# Mutating a minibinder against a Streptomyces sigma-70 region 2 protein

Target sequence: MSATATRQRRHDDTPDTGGAFLRLSRLPSGPERDALREAIICAWLPVAKRLALRFRNKGENMEDLTQVASLALVKAVDRYDPDLGHAFPSYAIPVITGELKRHFRDYLWTLHIPRNIQEVRSRTRSARDALEQELGGRTPTIHEICLRTGMPRRM

Starting minibinder, 92 residues: PPGRSPTDAEIRRIKRDFVALLEGHWERFLRIPNPTPDDAMAAMNAAQDGFNEFNYRNVSVYDERSERLWEELMELLEQLHERIMAEFFRRQ

A model of the two together, with the target as the first chain:
């Protein structure tokens, strides 16, 4: 029955996971906590996908957008503190939206750089794609990419 | 306190404080004399991180009024990102 409720729209019908987050915050590391965490993430995946749909007409395919949003959701679930009195979507929606915008900003940035800088960015993009696969779809930061490629920063 | 919609006065204060936060990020970027592409990216990422933290501290209920406030703050952040990108290319 609760799985049916988690498929409702974003208006006042987002998943009812407040109790689950409280229980998650009190469970010790282990299989029960991991299973509850996964259940919470799965309950919110439709919301994350809906947020990704806002970006569908910007030249990126929906599989990539959904992967970015899903990784951001996982990050939001892991960092959310239910004891601070904020509703989860008040925290999560800006996080997920920000990661989607960061993803587009990174790719658009490489399209606007001059050619000799484009070669450096091509090597950086290749490293980012490889890191993203290794990280299960999380977009690596510029710092992580710089460490991977060994490229120096310019002044 | 958590769990209620902000008043009109609180919304005005929140927007004012957020504009001040964004102005700080803008001024820090402008002080970089020869920014690299990485400098511009880092400035935009820092502003995004500041938005996420600011929103978490200042918006505590998910309702239509708070959602509208979030959208307005996000639009301001997007404007800053566009300004940073435009300024970077202008200096090249």
């Amino acid at each position: 029955m609760s799985a049916t409720a988690t498929r409702q729209r974003r208006h006042d019908d987002t998943p009812d996971t407040g109790g689950a987050f409280l229980r998650l915050s009190r469970l010790p590391s282990g299989p029960e906590r991991d299973a509850l965490r996964e259940a919470i993430i799965c309950a919110w995946l439709p919301v994350a996908k809906r947020l990704a749909l806002r970006f569908r007409n910007k030249g990126e395919n929906m599989e990539d957008l959904t992967q970015v949003a899903s990784l951001a959701l996982v990050k939001a679930v892991d960092r959310y503190d239910p004891d601070l009195g904020h509703a989860f979507p008040s925290y999560a929606i800006p996080v997920i939206t920000g990661e989607l915008k960061r993803h587009f900003r990174d790719y658009l940035w490489t399209l606007h750089i001059p050619r000799n800088i484009q070669e450096v960015r091509s090597r950086t993009r290749s490293a980012r794609d490889a890191l993203e696969q290794e990280l299960g779809g999380r977009t690596p930061t510029i710092h992580e990419i710089c460490l991977r490629t060994g490229m120096p920063r310019r002044m | 306190p958590p769990g209620r919609s902000p008043t009109d006065a609180e919304i005005r204060r929140i927007k004012r404080d957020f504009v001040a936060l964004l102005e700080g990020h803008w001024e820090r970027f402008l002080r970089i004399p020869n920014p690299t592409p990485d400098d511009a990216m880092a400035a935009m990422n820092a502003a995004q991180d500041g938005f996420n933290e600011f929103n978490y501290r200042n918006v505590s209920v998910y309702d239509e009024r708070s959602e509208r406030l979030w959208e307005e703050l996000m639009e301001l952040l997007e404007q800053l990102h566009e300004r940073i990108m435009a300024e970077f290319f202008r200096r090249q």

The target is an RNA polymerase sigma-70 region 2 domain-containing protein from Streptomyces, or possibly one domain of it. The site spans target R79 to I113 and is mostly helical, with a loop that includes target G85 and H86. The starting design has no reliable pose against it. All structures and rankings here are computed, with no measured affinities behind them. Residues belong to the binder unless marked as the target's.

## Variant 1

P37→Q + Y56→V + M74→F ranks worse than the starting design. Helix 2 gains an amide and trades a tyrosine for a small branched side chain, while helix 3 gains an aromatic ring. Neither design docks reliably, so contacts cannot explain the decline.

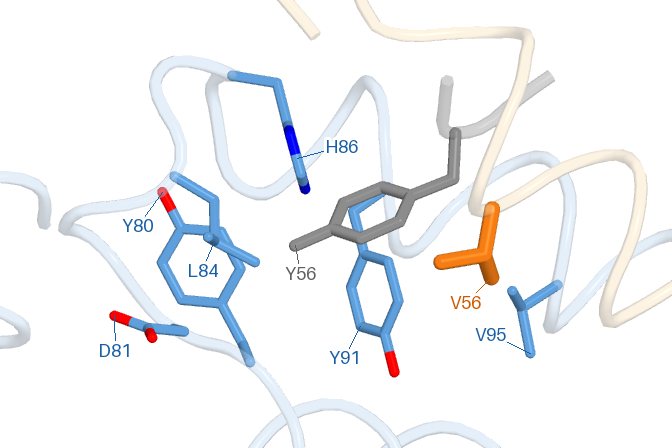
Y56→V near target D81, H86 and Y91, with the old side chain gray, the new one orange and target residues blue. Each close-up shows one of several predicted models, with close polar atoms joined by dashes; the text follows the consensus of the predictions, so the two can differ.

## Variant 2

P37→Y + M41→R + M44→K also ranks worse than the start. Two hydrophobic methionines on helix 2 become positively charged, and a proline becomes aromatic. The placement is still too uncertain to assign a cause, and the starting design is kept.

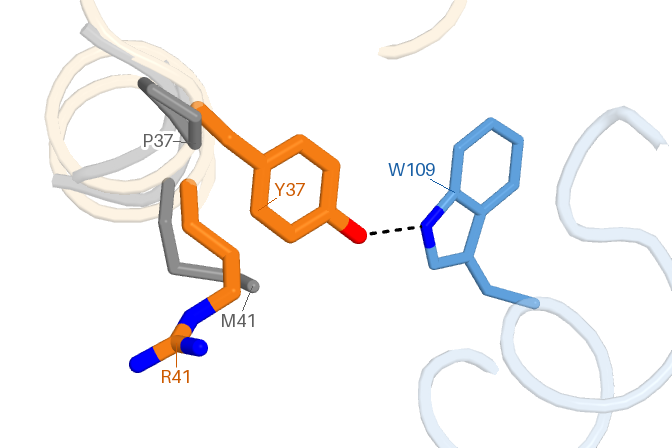
P37→Y and M41→R beside target W109, with the old binder superimposed on the new pose.

## Variant 3

Q48→H + E71→D + M85→E ranks far better and becomes the best design so far. A well-defined pose appears. On helix 2, H48 hydrogen-bonds to the backbone of target G98 and rests against target G98 and R102. On helix 3, E85 lies against target W109, while D71 makes no lasting contact.

Glycine leaves its backbone accessible, which plausibly suits a flat, hydrogen-bonding imidazole. The gain nevertheless belongs to the three mutations together, and all are carried forward.

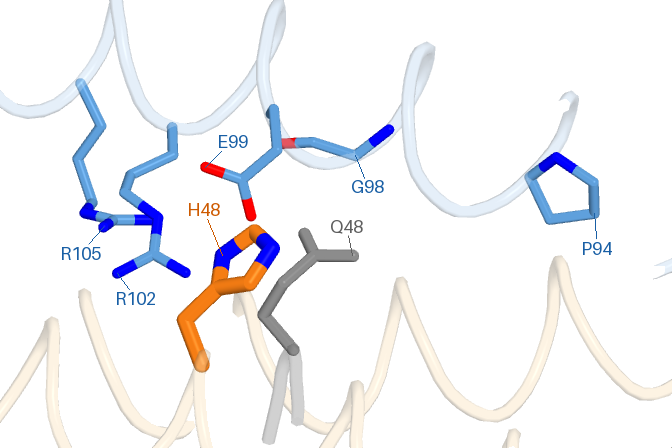
Q48→H with target G98, E99 and R102.

## Variant 4

With P37→T + A40→I + Y62→F, the design ranks far worse than variant 3. P37 makes a backbone hydrogen bond to target W109 and touches target I113; threonine keeps only the second contact. I40 still meets target W109, and loop residue F62 adds target P94 to its contact with target S90.

Elsewhere, P2 leaves target G85, M44 leaves target W109, and E78 loses its salt bridge to target K101. These scattered losses suggest a poorer overall fit.

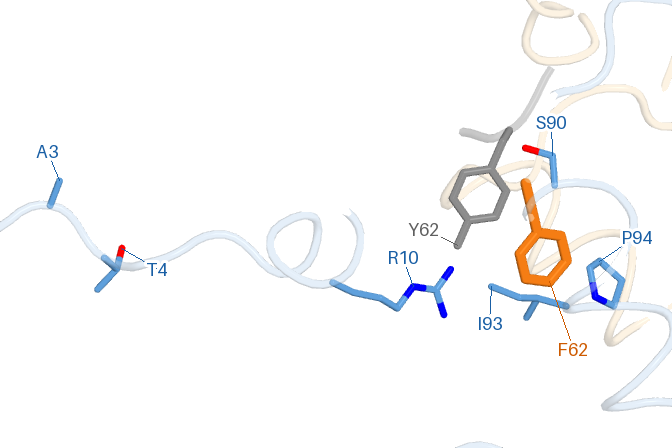
Y62→F beside target S90, I93 and P94.

## Variant 5

H48→D + V61→F + F89→Y ranks far worse than variant 3, and the binder can no longer be placed reliably. Beforehand, H48 bonds to target G98, F89 on helix 3 contacts target W109, I113 and P114, and V61 has no consistent partner. Aspartate lacks histidine's ring and hydrogen-bond donor, a possible cause that is not tested alone.

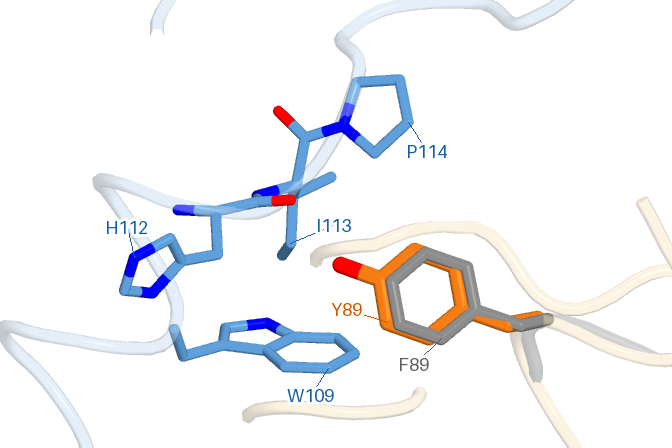
F89→Y near target W109, I113 and P114, with the variant superimposed on the earlier design's pose.

## Variant 6

The helix 3 mutations W70→Y + H81→E + F88→W rank worse than variant 3. W70 covers target P94, T97 and G98; tyrosine packs against the first two and hydrogen-bonds to the backbone of target P94 and G98. E81 replaces a hydrogen bond to target R105 with a salt bridge, and W88 reaches beyond target W109 to target I113 and I117.

Y56 and Y62 also gain contacts, but hydrogen bonds from N45 to target D106 and from Y56 to target R79 disappear. The mixed changes give no clear explanation.

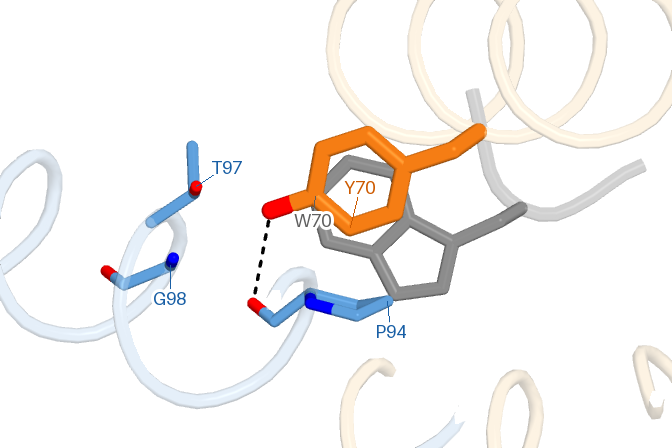
W70→Y against target P94, T97 and G98.

## Variant 7

M41→R + N55→F + S60→A ranks better than variant 3 and replaces it as the best design so far. R41 lies against target W109 as methionine did, and F55 only grazes target P94, where asparagine had no steady contact. In the loop, A60 settles against target H86, which serine only brushed.

The pose shifts. Y56 leaves target R79 to pack against target H86 and form a backbone hydrogen bond with it, P2 leaves target G85, and D49 approaches the like-charged target E99. A closer fit around target H86 may outweigh that repulsion, though no mutation can be credited alone.

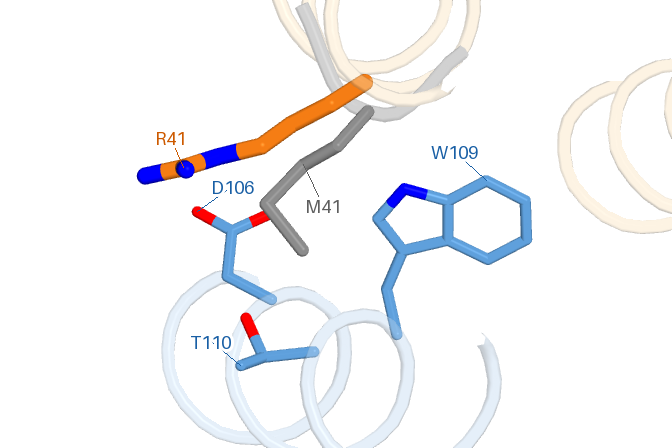
M41→R with target D106, W109 and T110.

## Variant 8

Compared with variant 7, P1→M + Y62→F + H81→F ranks worse. P1 rests on target H86, whereas M1 only skims target G85, and A60 also loses target H86. F62 keeps the backbone hydrogen bond to target S90 and adds target I93. F81 still touches target R105 but cannot hydrogen-bond to it as histidine does. Either the looser loop or the missing bond could contribute.

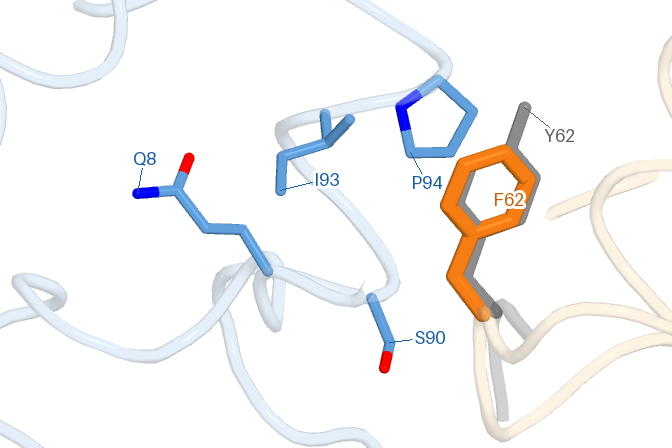
Y62→F among target S90, I93 and P94.

## Variant 9

P1→K + M44→L + E85→W ranks far worse than variant 7 and yields no dependable pose. In variant 7, P1 touches target H86, while M44 and E85 both meet target W109. A branched leucine or bulky tryptophan may crowd the side chains gathered around that indole, but there are no reliable new contacts to confirm this.

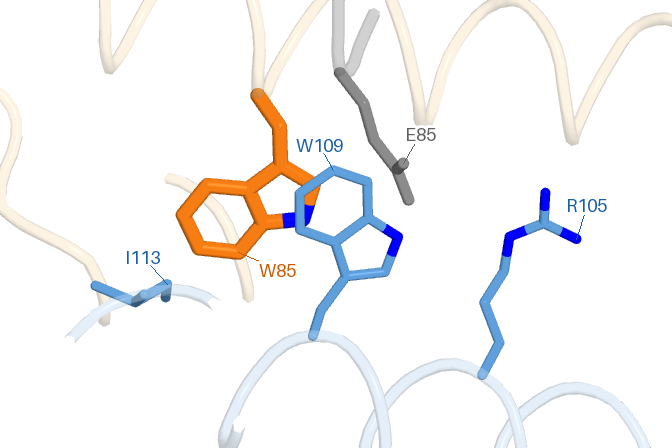
E85→W near target R105, W109 and I113.

## Variant 10

P1→V + Y56→F + A60→G also ranks far worse than variant 7. Y56 hydrogen-bonds to the backbone of target D81 and nestles among target L84, H86 and Y91. Phenylalanine, lacking the hydroxyl, sits instead against target Y91, P94 and V95 in a shifted pose.

V1 loses target H86, and G60 scarcely reaches it. Backbone hydrogen bonds from Y56 and V59 to target H86, and from Y62 to target S90, also vanish. The binder appears to lose its hold on the target loop.

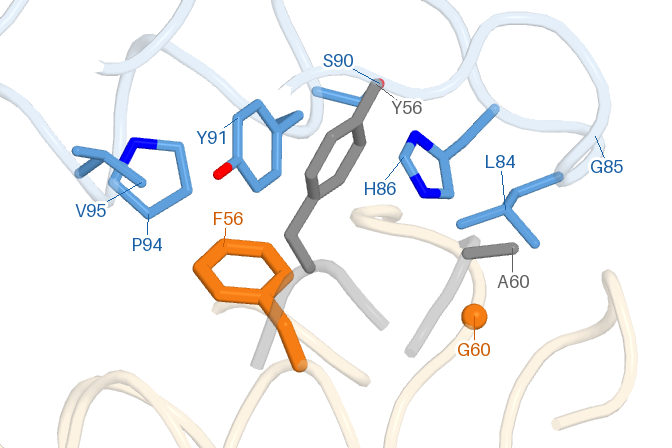
Y56→F and A60→G with target H86, Y91, P94 and V95.

## Variant 11

After N52→H + F55→N + Y56→I, the design ranks far worse than variant 7. H52 preserves the hydrogen bond to target E99 and adds packing against target V95 and G98, while N55 has no stable partner. Of tyrosine's contacts, I56 retains only target Y91.

The binder shifts, and V59 and Y62 again lose their backbone hydrogen bonds. New contacts from M44 to target R105 and from V61 to target S90 apparently do not compensate.

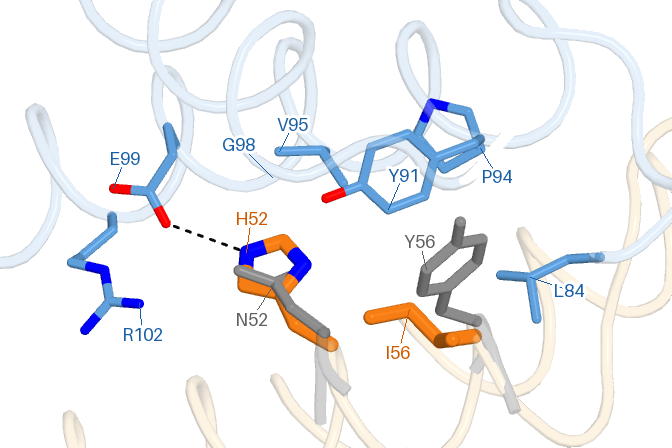
Y56→I and N52→H near target Y91, V95, G98 and E99.

## Variant 12

R41→Q + V61→T + H81→F ranks far worse than variant 7. Q41 stays against target W109 and gains a hydrogen bond to target D106, while position 61 remains marginal to target S90. F81 again forfeits the hydrogen bond to target R105. In addition, Y56 loses its bond to target D81, and A60 leaves target H86. These losses may explain the direction of the result, but do not clearly explain its size.

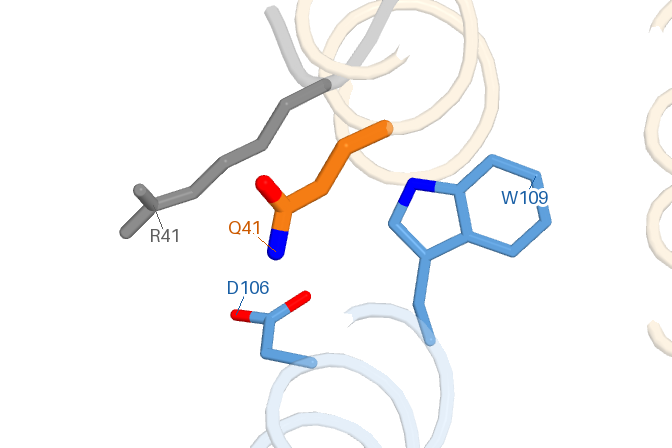
R41→Q beside target D106 and W109.

## Variant 13

Against variant 7, A60→P + Y62→F + F89→L ranks worse. P60 still touches target H86, but neighbouring V59 loses its backbone hydrogen bond there, perhaps because proline constrains the loop. F62 keeps tyrosine's contacts and adds target I93. L89 gives up target W109 and only brushes target I113, so lost aromatic packing may also matter.

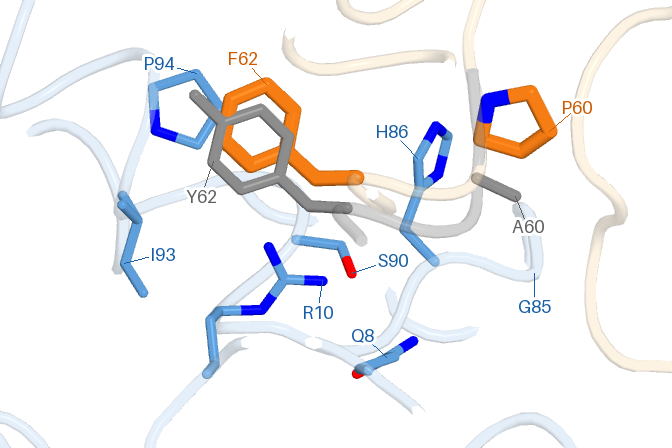
Y62→F and A60→P with target H86, S90, I93 and P94.

## Variant 14

D49→H + Y56→I + Y62→N ranks far worse than variant 7, leaving the pose unresolved. Replacing D49 removes a negative charge near target E99, but that charge also forms a salt bridge with target R102. Both tyrosine rings that pack between target L84 and P94 are removed as well, so the cause cannot be narrowed to one position.

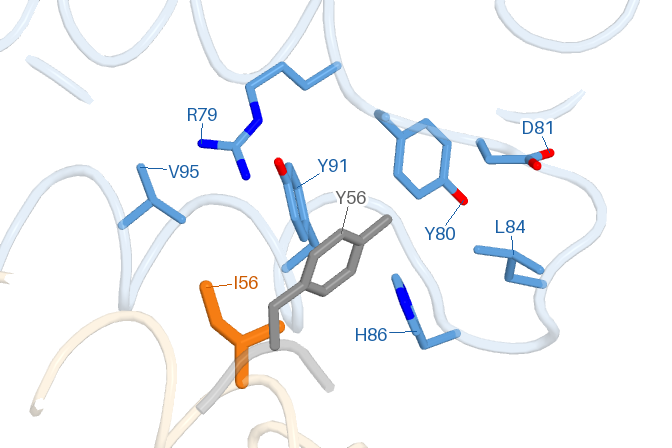
Y56→I near target D81, L84, H86 and Y91.

## Variant 15

N45→G + H48→G + M74→K ranks far worse than variant 7, and the binder adopts a different pose. N45's hydrogen bonds to target R102 and R105 disappear, and G48 merely grazes target I117 where histidine engaged target G98 and R102. M74 rests against target K101, whereas K74 finds no steady partner. Missing side chains, glycine's tendency to destabilize helices and repulsion between lysines are all plausible contributors.

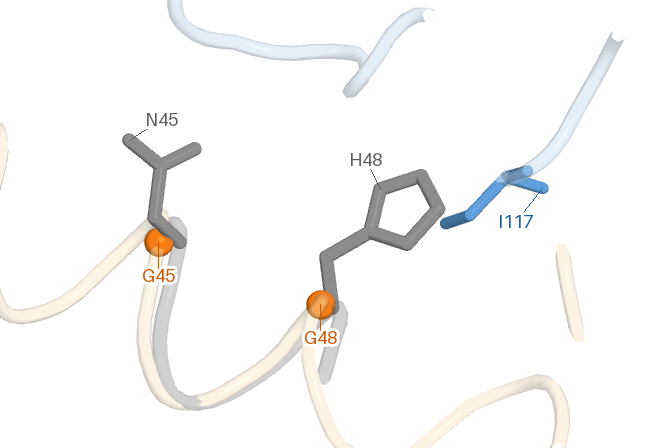
H48→G and N45→G with target I117, the old binder superimposed on the new pose.

## The resulting design

Variant 7 is the best overall and ranks far better than the start, with a confidently predicted interface. It carries M41→R + Q48→H + N55→F + S60→A + E71→D + M85→E.

Final sequence: PPGRSPTDAEIRRIKRDFVALLEGHWERFLRIPNPTPDDARAAMNAAHDGFNEFFYRNVAVYDERSERLWDELMELLEQLHERIEAEFFRRQ

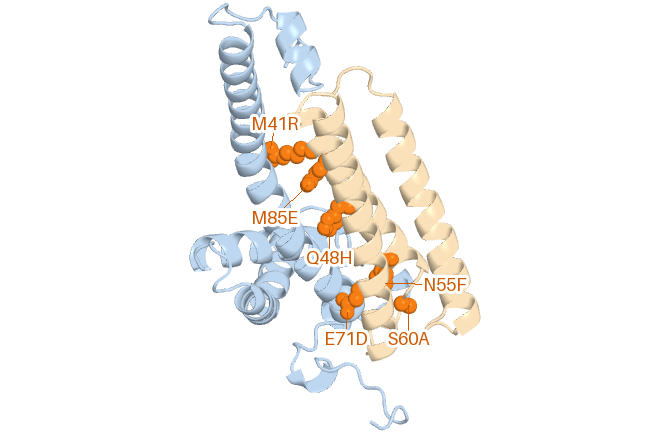
The final complex, with the target pale blue, the binder pale orange and side chains that differ from the start as orange spheres.

## What this target wants from a binder

Because every variant combines mutations, preferences at single positions are inferences. At the centre, the predictions favor histidine at 48 against target G98, with polar partners for the nearby charges: N45 and D49 for target R102, N52 for target E99, E78 for target K101 and H81 for target R105. W70 and M74 add hydrophobic packing alongside.

At one end, the favored design surrounds target W109 with P37, A40, R41, M44, E85, F88 and F89. At the other, it holds the target loop through the ring and hydroxyl of Y56, packing from P1 and a small A60, and a backbone hydrogen bond from V59, while Y62 engages target S90.

The predictions argue against replacing H48, Y56, Y62 or H81, even with substitutes as conservative as phenylalanine for tyrosine, and against adding bulk around target W109. They favor keeping the centre and both ends engaged over gaining a local contact at the expense of existing hydrogen bonds.